# Single substitutions in a minibinder against an HTH asnC-type domain-containing protein

A lysine on a loop provides the only positive charge in the binding site on this target, an HTH asnC-type domain-containing protein from Alphaproteobacteria. From that loop, the site extends across strand residues to a helical surface of mixed polar and nonpolar character.

Target sequence: MKLQKKEQQLLDLLKINSRMSAAELGRQLDLARSTVHMMLSKLEDRIIDSYTVRLKGFATENQSSCYVLITRDPKKAKMIEEKMHAMAEVDSLVTVAGLYDFIALVRTSDNQHMDRVLTEIAMMDGIIKTESHIILSEKFNRNL

Starting minibinder, 67 residues: SSPLFLIVQSVLEAVREGRITEREDLENALLFAEEYLASARAYGSTPAEVQEARELKRDVEAALAAQ

Computed backbone of the complex, before any changes:
């Protein structure tokens, strides 16, 4: 899908600060406020899935985080994806090429919670093997 | 084995191979080992698994002392 230049610029501004007013967006894009409102409505209908928040590090102190490398039955891949999407502790799931099929990022409140989540994943129908790598520290995250 | 015990083994290997060198990372490995040992019964850990977690704690403490 191709976006117009001004639409891409609007998305880039929203990625930095999604709480910018239409007036401020209009000033930066050299667009009328009404045009910005129409562009936002179109993007929210077709392109923008959701708005969310990123927390400061102190709000996630004592959190346990893990990357889980997964080998699974390809016939079960969609079912696994759906089940993991329903688990609030699974922050992301990607398909990869290589020795593994999926990589999940799991975040929990503590290690006992992590044990339960990792066990639940490992017991899921279609999971053949998991390999869990605890995150000792996050050096940076430029997540979108 | 508990998924957490497999993590114990992976962290122990990384420490012994000198692949964890930054103080923050060693401190968090120590916290992990201590929490694992404190909750070993909840994880269903065997005496051998507990001993490996004690080795992790000792090896991380030694690495921190060498900083």
């Amino acid at each position: 899908m191709k976006l117009q230049k001004k639409e891409q610029q609007l998305l880039d501004l929203l990625k930095i600060n999604s709480r910018m007013s239409a007036a401020e967006l209009g000033r930066q894009l050299d667009l009328a406020r009404s045009t910005v409102h129409m562009m936002l409505s179109k993007l929210e209908d077709r392109i923008i899935d959701s708005y969310t928040v990123r927390l400061k590090g102190f709000a996630t102190e004592n959190q346990s985080s893990c990357y889980v490398l997964i080998t699974r039955d390809p016939k079960k891949a969609k079912m696994i994806e759906e089940k993991m999407h329903a688990m609030a502790e699974v922050d992301s799931l990607v398909t990869v090429a290589g020795l593994y099929d999926f990589i999940a990022l799991v975040r929990t409140s503590d290690n006992q919670h992590m044990d339960r989540v990792l066990t639940e994943i490992a017991m899921m129908d279609g999971i053949i093997k998991t390999e869990s790598h605890i995150i000792l520290s996050e050096k940076f995250n430029r997540n979108l | 084995s508990s998924p957490l015990f497999l993590i114990v083994q992976s962290v122990l290997e990384a420490v012994r191979e000198g692949r964890i060198t930054e103080r923050e990372d060693l401190e968090n490995a120590l916290l992990f080992a201590e929490e694992y040992l404190a909750s070993a019964r909840a994880y269903g850990s065997t005496p051998a698994e507990v001993q490996e977690a004690r080795e992790l704690k000792r090896d991380v403490e030694a690495a921190l002392a060498a900083q």

All structures and binding effects were predicted by computation, and none was measured. Each trial made one substitution in the incumbent, the best binder so far, which was replaced only when a variant was predicted to bind better.

## 1. S2Y

S2Y was predicted to weaken binding. S2, in the binder's N-terminal loop, had hydrogen-bonded to target D115. The variant could not be placed reliably, so a poor fit for the bulky ring was only a possible explanation.

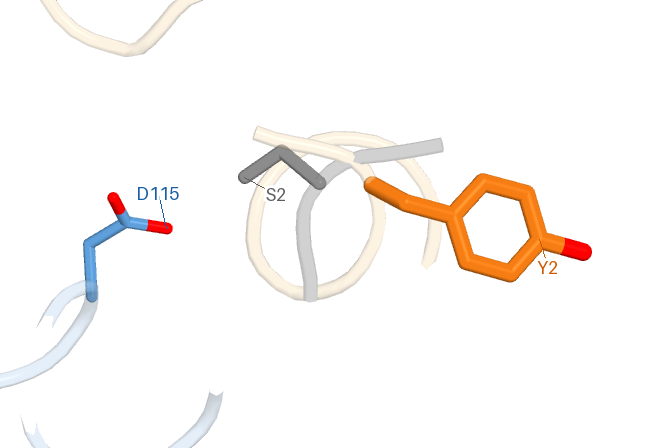
S2Y near target D115, with the old side chain gray, the new one orange and target residues blue. Each close-up shows one of several predicted models, with close polar atoms joined by dashes; only those that persist from model to model count as bonds in the text.

## 2. P3L

The P3L variant was predicted to bind worse. P3, in binder helix 1, had rested against target L118, whereas the leucine variant had no dependable binding geometry. Proline's compact, rigid ring may have suited both the helix start and this nonpolar contact.

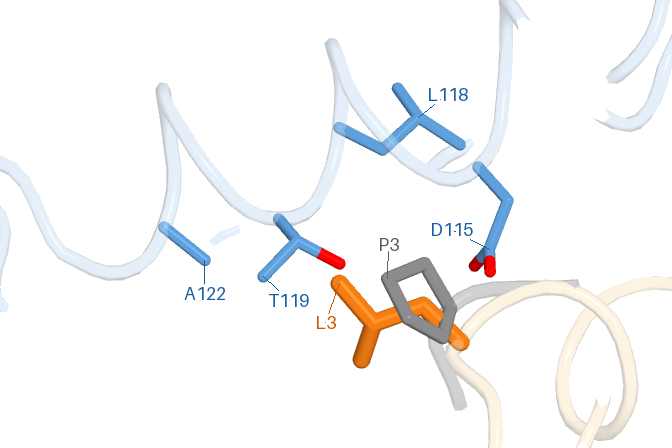
P3L with target D115, L118, T119 and A122.

## 3. F32Y

F32Y was predicted to impair binding. In binder helix 2, F32 had lain against target N111 and I134. The variant's placement was uncertain, but the added hydroxyl plausibly brought unwanted bulk and polarity near the isoleucine.

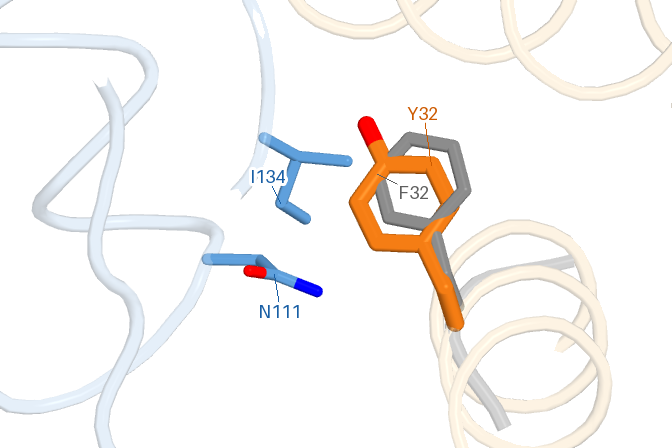
F32Y beside target N111 and I134.

## 4. L4E

With L4E, the design was expected to be a far weaker binder. L4 in binder helix 1 had contacted target N111 and D115. No reliable complex emerged, although exchanging a hydrophobic side chain for a carboxylate near D115 could have caused charge repulsion.

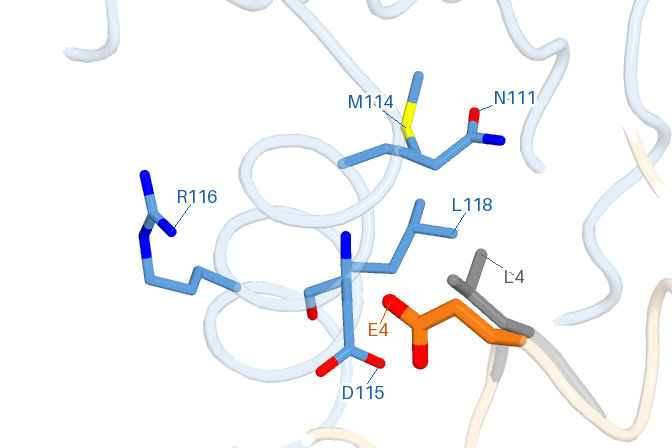
L4E overlaid on the earlier design's pose, with target N111, M114, D115, R116 and L118.

## 5. S39N

S39N left predicted binding about the same and was not retained. Serine and asparagine at this position in binder helix 2 both hydrogen-bonded to target Q112, suggesting that either small polar group could serve.

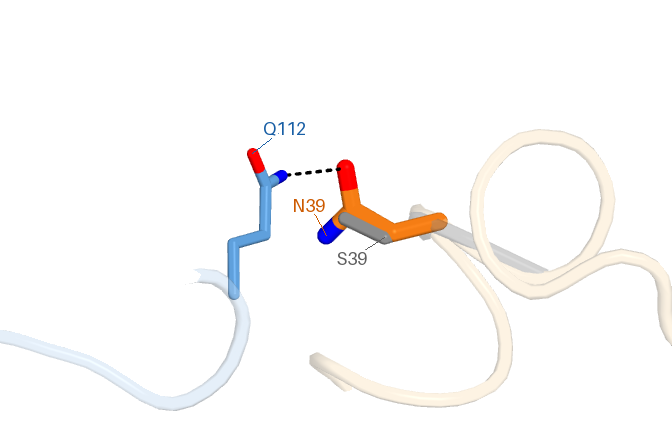
S39N beside target Q112.

## 6. F32H

By the model, F32H made the design far less likely to bind. Histidine replaced the hydrophobic ring that had met target N111 and I134 with a smaller, polar one. Its contacts could not be established, but polarity was a likelier liability than size.

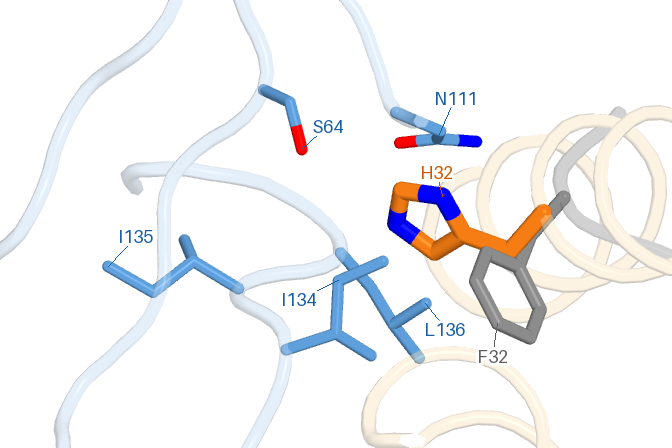
F32H overlaid on the earlier design's pose, with target residues including N111, I134 and L136.

## 7. D25W

D25W was predicted to weaken binding greatly. D25 in binder helix 2 had engaged the target loop, touching L136, hydrogen-bonding to S137 and forming a salt bridge with K139. The variant's position was unresolved, but a bulky, neutral tryptophan could not have supplied that charge pairing.

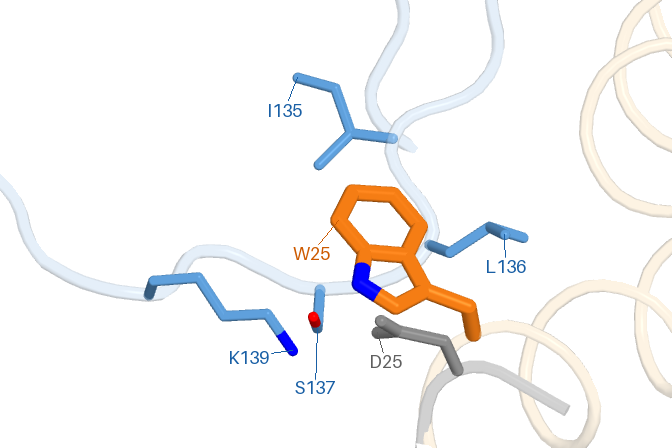
D25W overlaid on the earlier design's pose, with target I135, L136, S137 and K139.

## 8. I20Y

The I20Y variant was expected to be a weaker binder. I20, in the loop between the binder's first two helices, had made hydrophobic contact with target L136. A larger, more polar ring may have fitted less well, though no trustworthy arrangement was obtained.

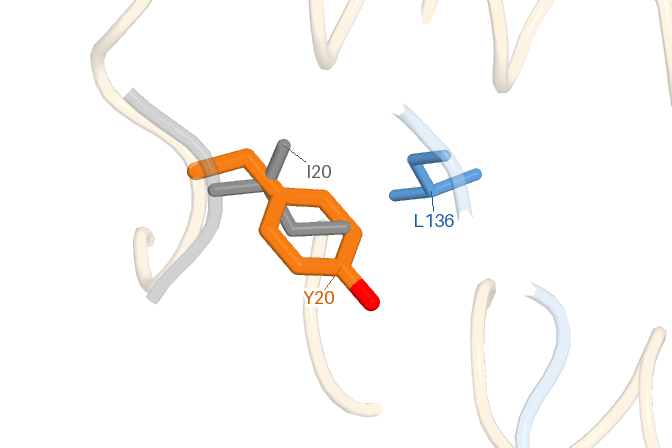
I20Y beside target L136.

## 9. S2Q

S2Q was predicted to impair binding. The complex was too uncertain to show whether glutamine kept serine's hydrogen bond to target D115. Since glutamine and tyrosine can both donate such bonds, their greater size was a plausible shared drawback.

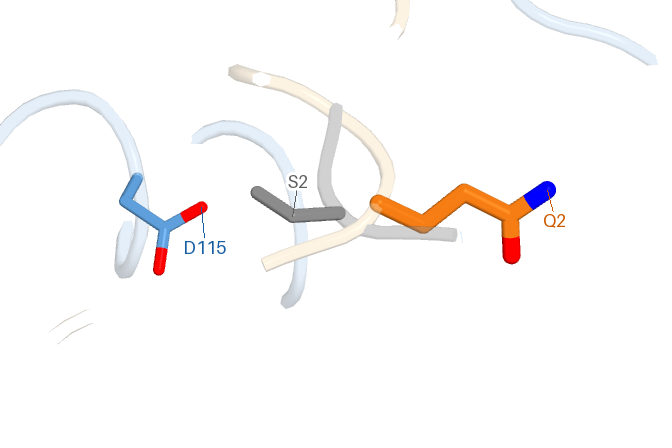
S2Q near target D115.

## 10. D25I

The D25I variant was predicted to bind far worse and could not be positioned with confidence. Isoleucine could in principle suit target L136, but offered no polar group for S137 or K139. Together with D25W, this pointed to the importance of the binder's carboxylate.

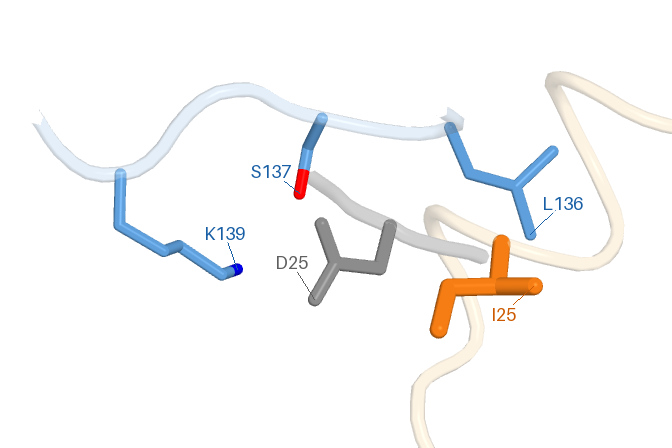
D25I with target L136, S137 and K139.

## 11. F32W

F32W made binding less likely, by the model. It enlarged the binder ring that had sat against target N111 and I134, and no clear binding mode resulted. Extra aromatic surface apparently did not suit this patch.

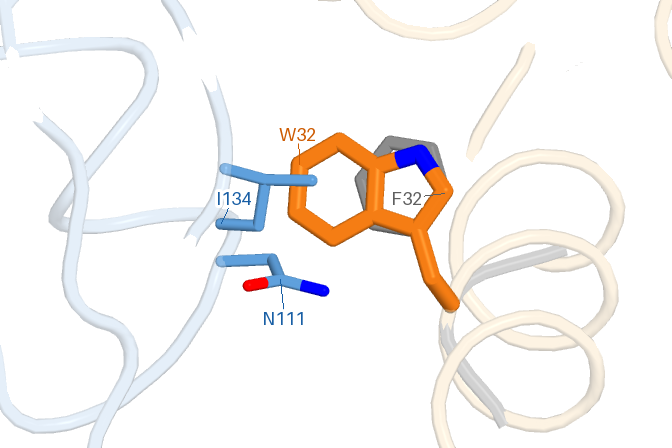
F32W beside target N111 and I134.

## 12. L4M

L4M was predicted to improve binding, and the variant became the incumbent. Methionine kept leucine's contacts with target N111 and D115 and also reached M114. Its longer, flexible, nonpolar chain probably fitted this helical surface better. The gain came despite the loss of the hydrogen bond from binder S2 to target D115.

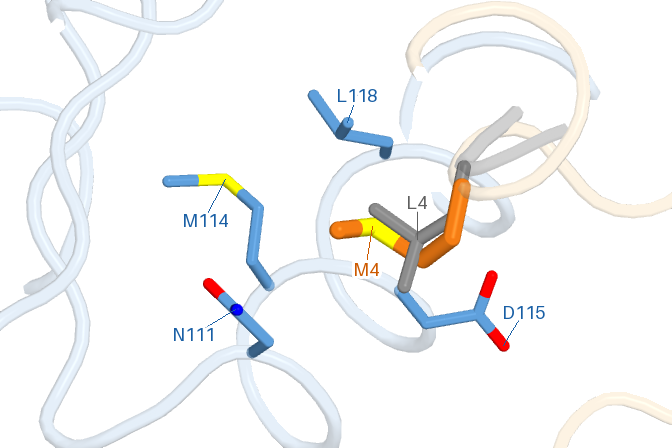
L4M with target N111, M114, D115 and L118.

## 13. P3I

Added to L4M, P3I was predicted to weaken binding. Proline had contacted target L118 and T119, whereas isoleucine met only L118, and binder M4 lost contact with target M114. The branched side chain may have shifted the start of helix 1.

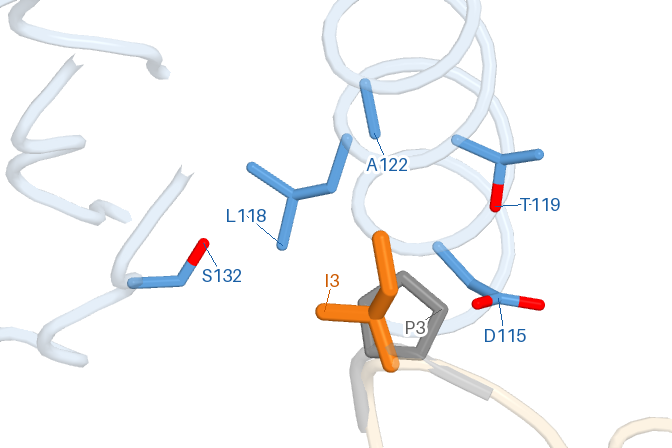
P3I with target D115, L118, T119, A122 and S132.

## 14. F32Y

Repeated in the L4M background, F32Y was again predicted to impair binding. Tyrosine lay against target N111 and I134 just as phenylalanine had, so the contacts alone did not explain the decline.

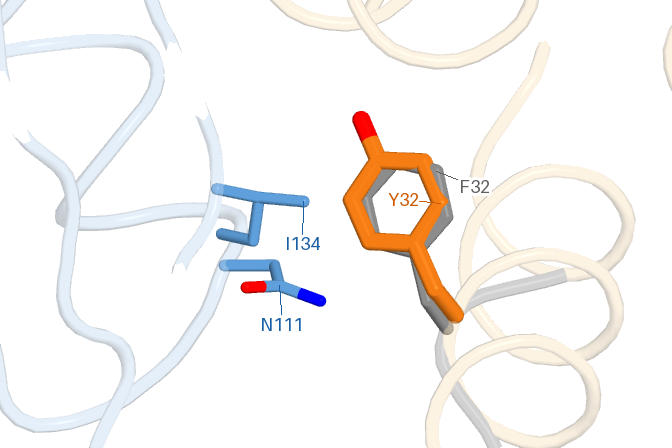
F32Y with target N111 and I134.

## 15. E35D

E35D was predicted to strengthen binding and was carried forward with L4M. Both acids, at this position in binder helix 2, touched target N111 and hydrogen-bonded to it. The unchanged contacts left the gain unexplained, although a shorter side chain might sacrifice less flexibility in making the same bond.

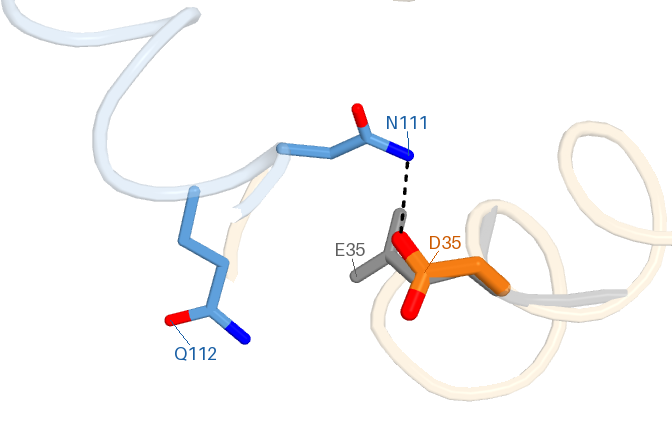
E35D beside target N111 and Q112.

## 16. S39N

In the L4M/E35D incumbent, S39N made little difference to predicted binding, and serine was kept. Asparagine preserved the hydrogen bond to target Q112 but not serine's close packing against it, which suggested that this packing contributed little.

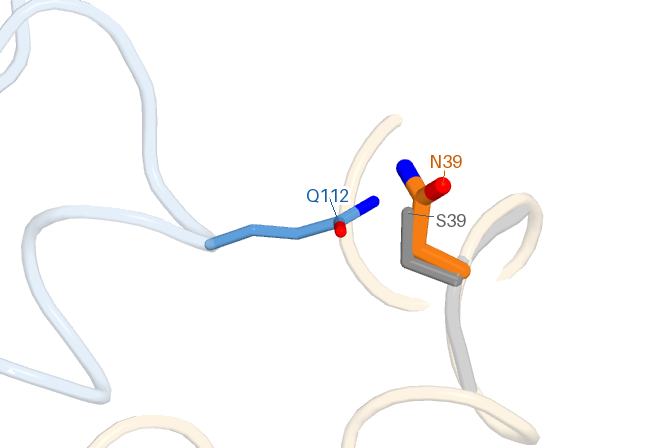
S39N with target Q112.

## 17. P3D

With P3D, the design was expected to be a weaker binder. Proline's contact with target L118 gave way to glancing contacts with D115, L118 and T130. Binder S2 regained its hydrogen bond to target D115, but binder M4 no longer reached target M114. A carboxylate probably matched these nonpolar and acidic surroundings poorly.

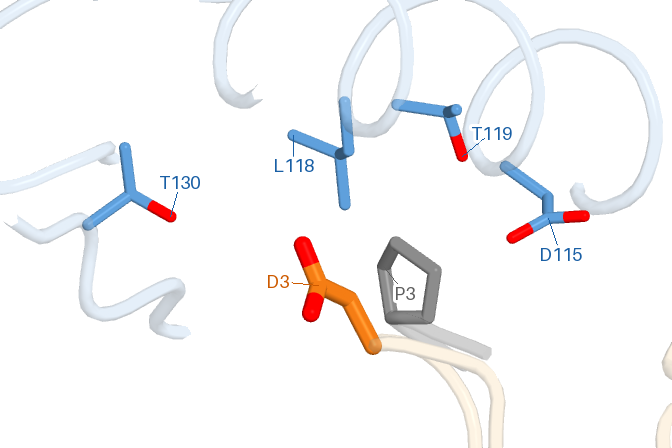
P3D with target D115, L118, T119 and T130.

## 18. F32L

The F32L variant was predicted to bind better and became the incumbent. Leucine only grazed target N111 and I134, where phenylalanine had rested firmly, so added contact did not account for the gain. Considered alongside tyrosine, tryptophan and histidine, it suggested a preference for a side chain both smaller and nonpolar.

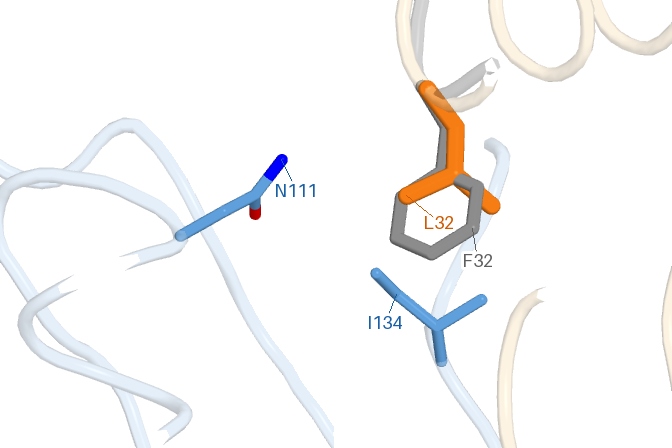
F32L beside target N111 and I134.

## 19. S2M

S2M was predicted to weaken binding. Serine had only brushed target D115, and methionine found no consistent partner. Binder S1 gained a hydrogen bond to D115, but binder M4 lost target M114, and binder Y43 lost its hydrogen bond to the backbone of target Q112. The larger residue may have disturbed the neighboring interface.

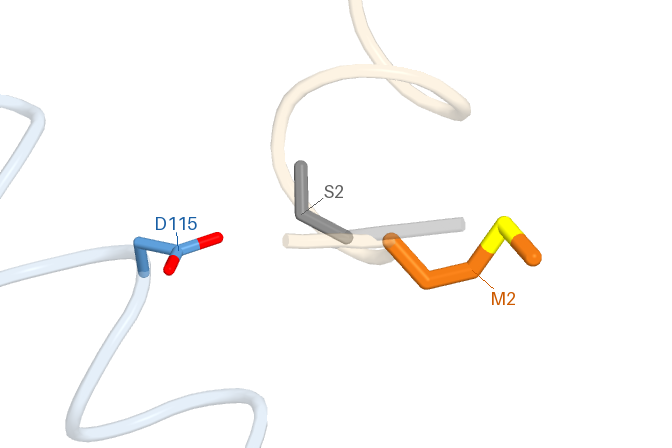
S2M near target D115.

## The best design and what the target favors

The best design, from trial 18, combined L4M, E35D and F32L. It was predicted to bind far better than the starting design, and its interface was modelled with confidence.

Final sequence: SSPMFLIVQSVLEAVREGRITEREDLENALLLAEDYLASARAYGSTPAEVQEARELKRDVEAALAAQ

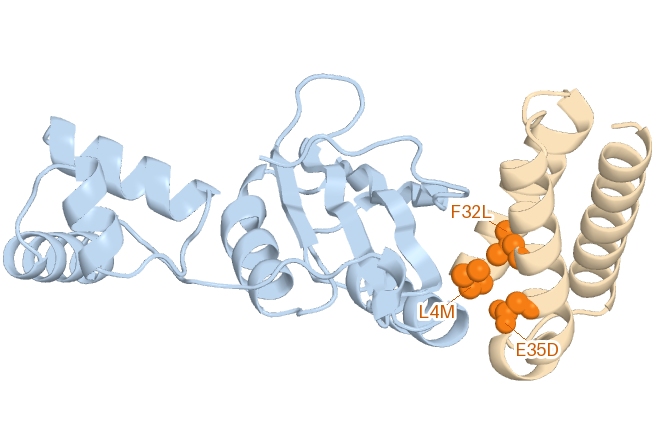
The final complex, with the target pale blue, the binder pale orange and side chains that differ from the start as orange spheres.

At the target loop, the predictions favored an acidic side chain at binder position 25, where aspartate engaged L136, S137 and K139. Around it, binder I20 supplied aliphatic contact with target L136, binder N28 hydrogen-bonded to the L136 backbone, and binder E22 and E24 met target K139 and S137, respectively. Binder I7 covered target strand residues S132 and I134. Of these supporting positions, only I20 was varied.

Along the target helix, the predictions favored proline at binder position 3 against L118 and T119, and a flexible, nonpolar methionine at position 4 reaching M114. Short polar side chains suited the target's amides, with aspartate at binder position 35 for N111 and serine or asparagine at 39 for Q112. Binder Y43, which was not varied, contacted target Q112 and D115. A small serine was preferred at binder position 2, and leucine over every aromatic residue tried at 32.

The predictions disfavored replacing binder D25 with a hydrophobic residue, placing acids at positions 3 or 4, exchanging P3 for a larger aliphatic residue, enlarging positions 2 or 20, and adding bulk or polarity at 32.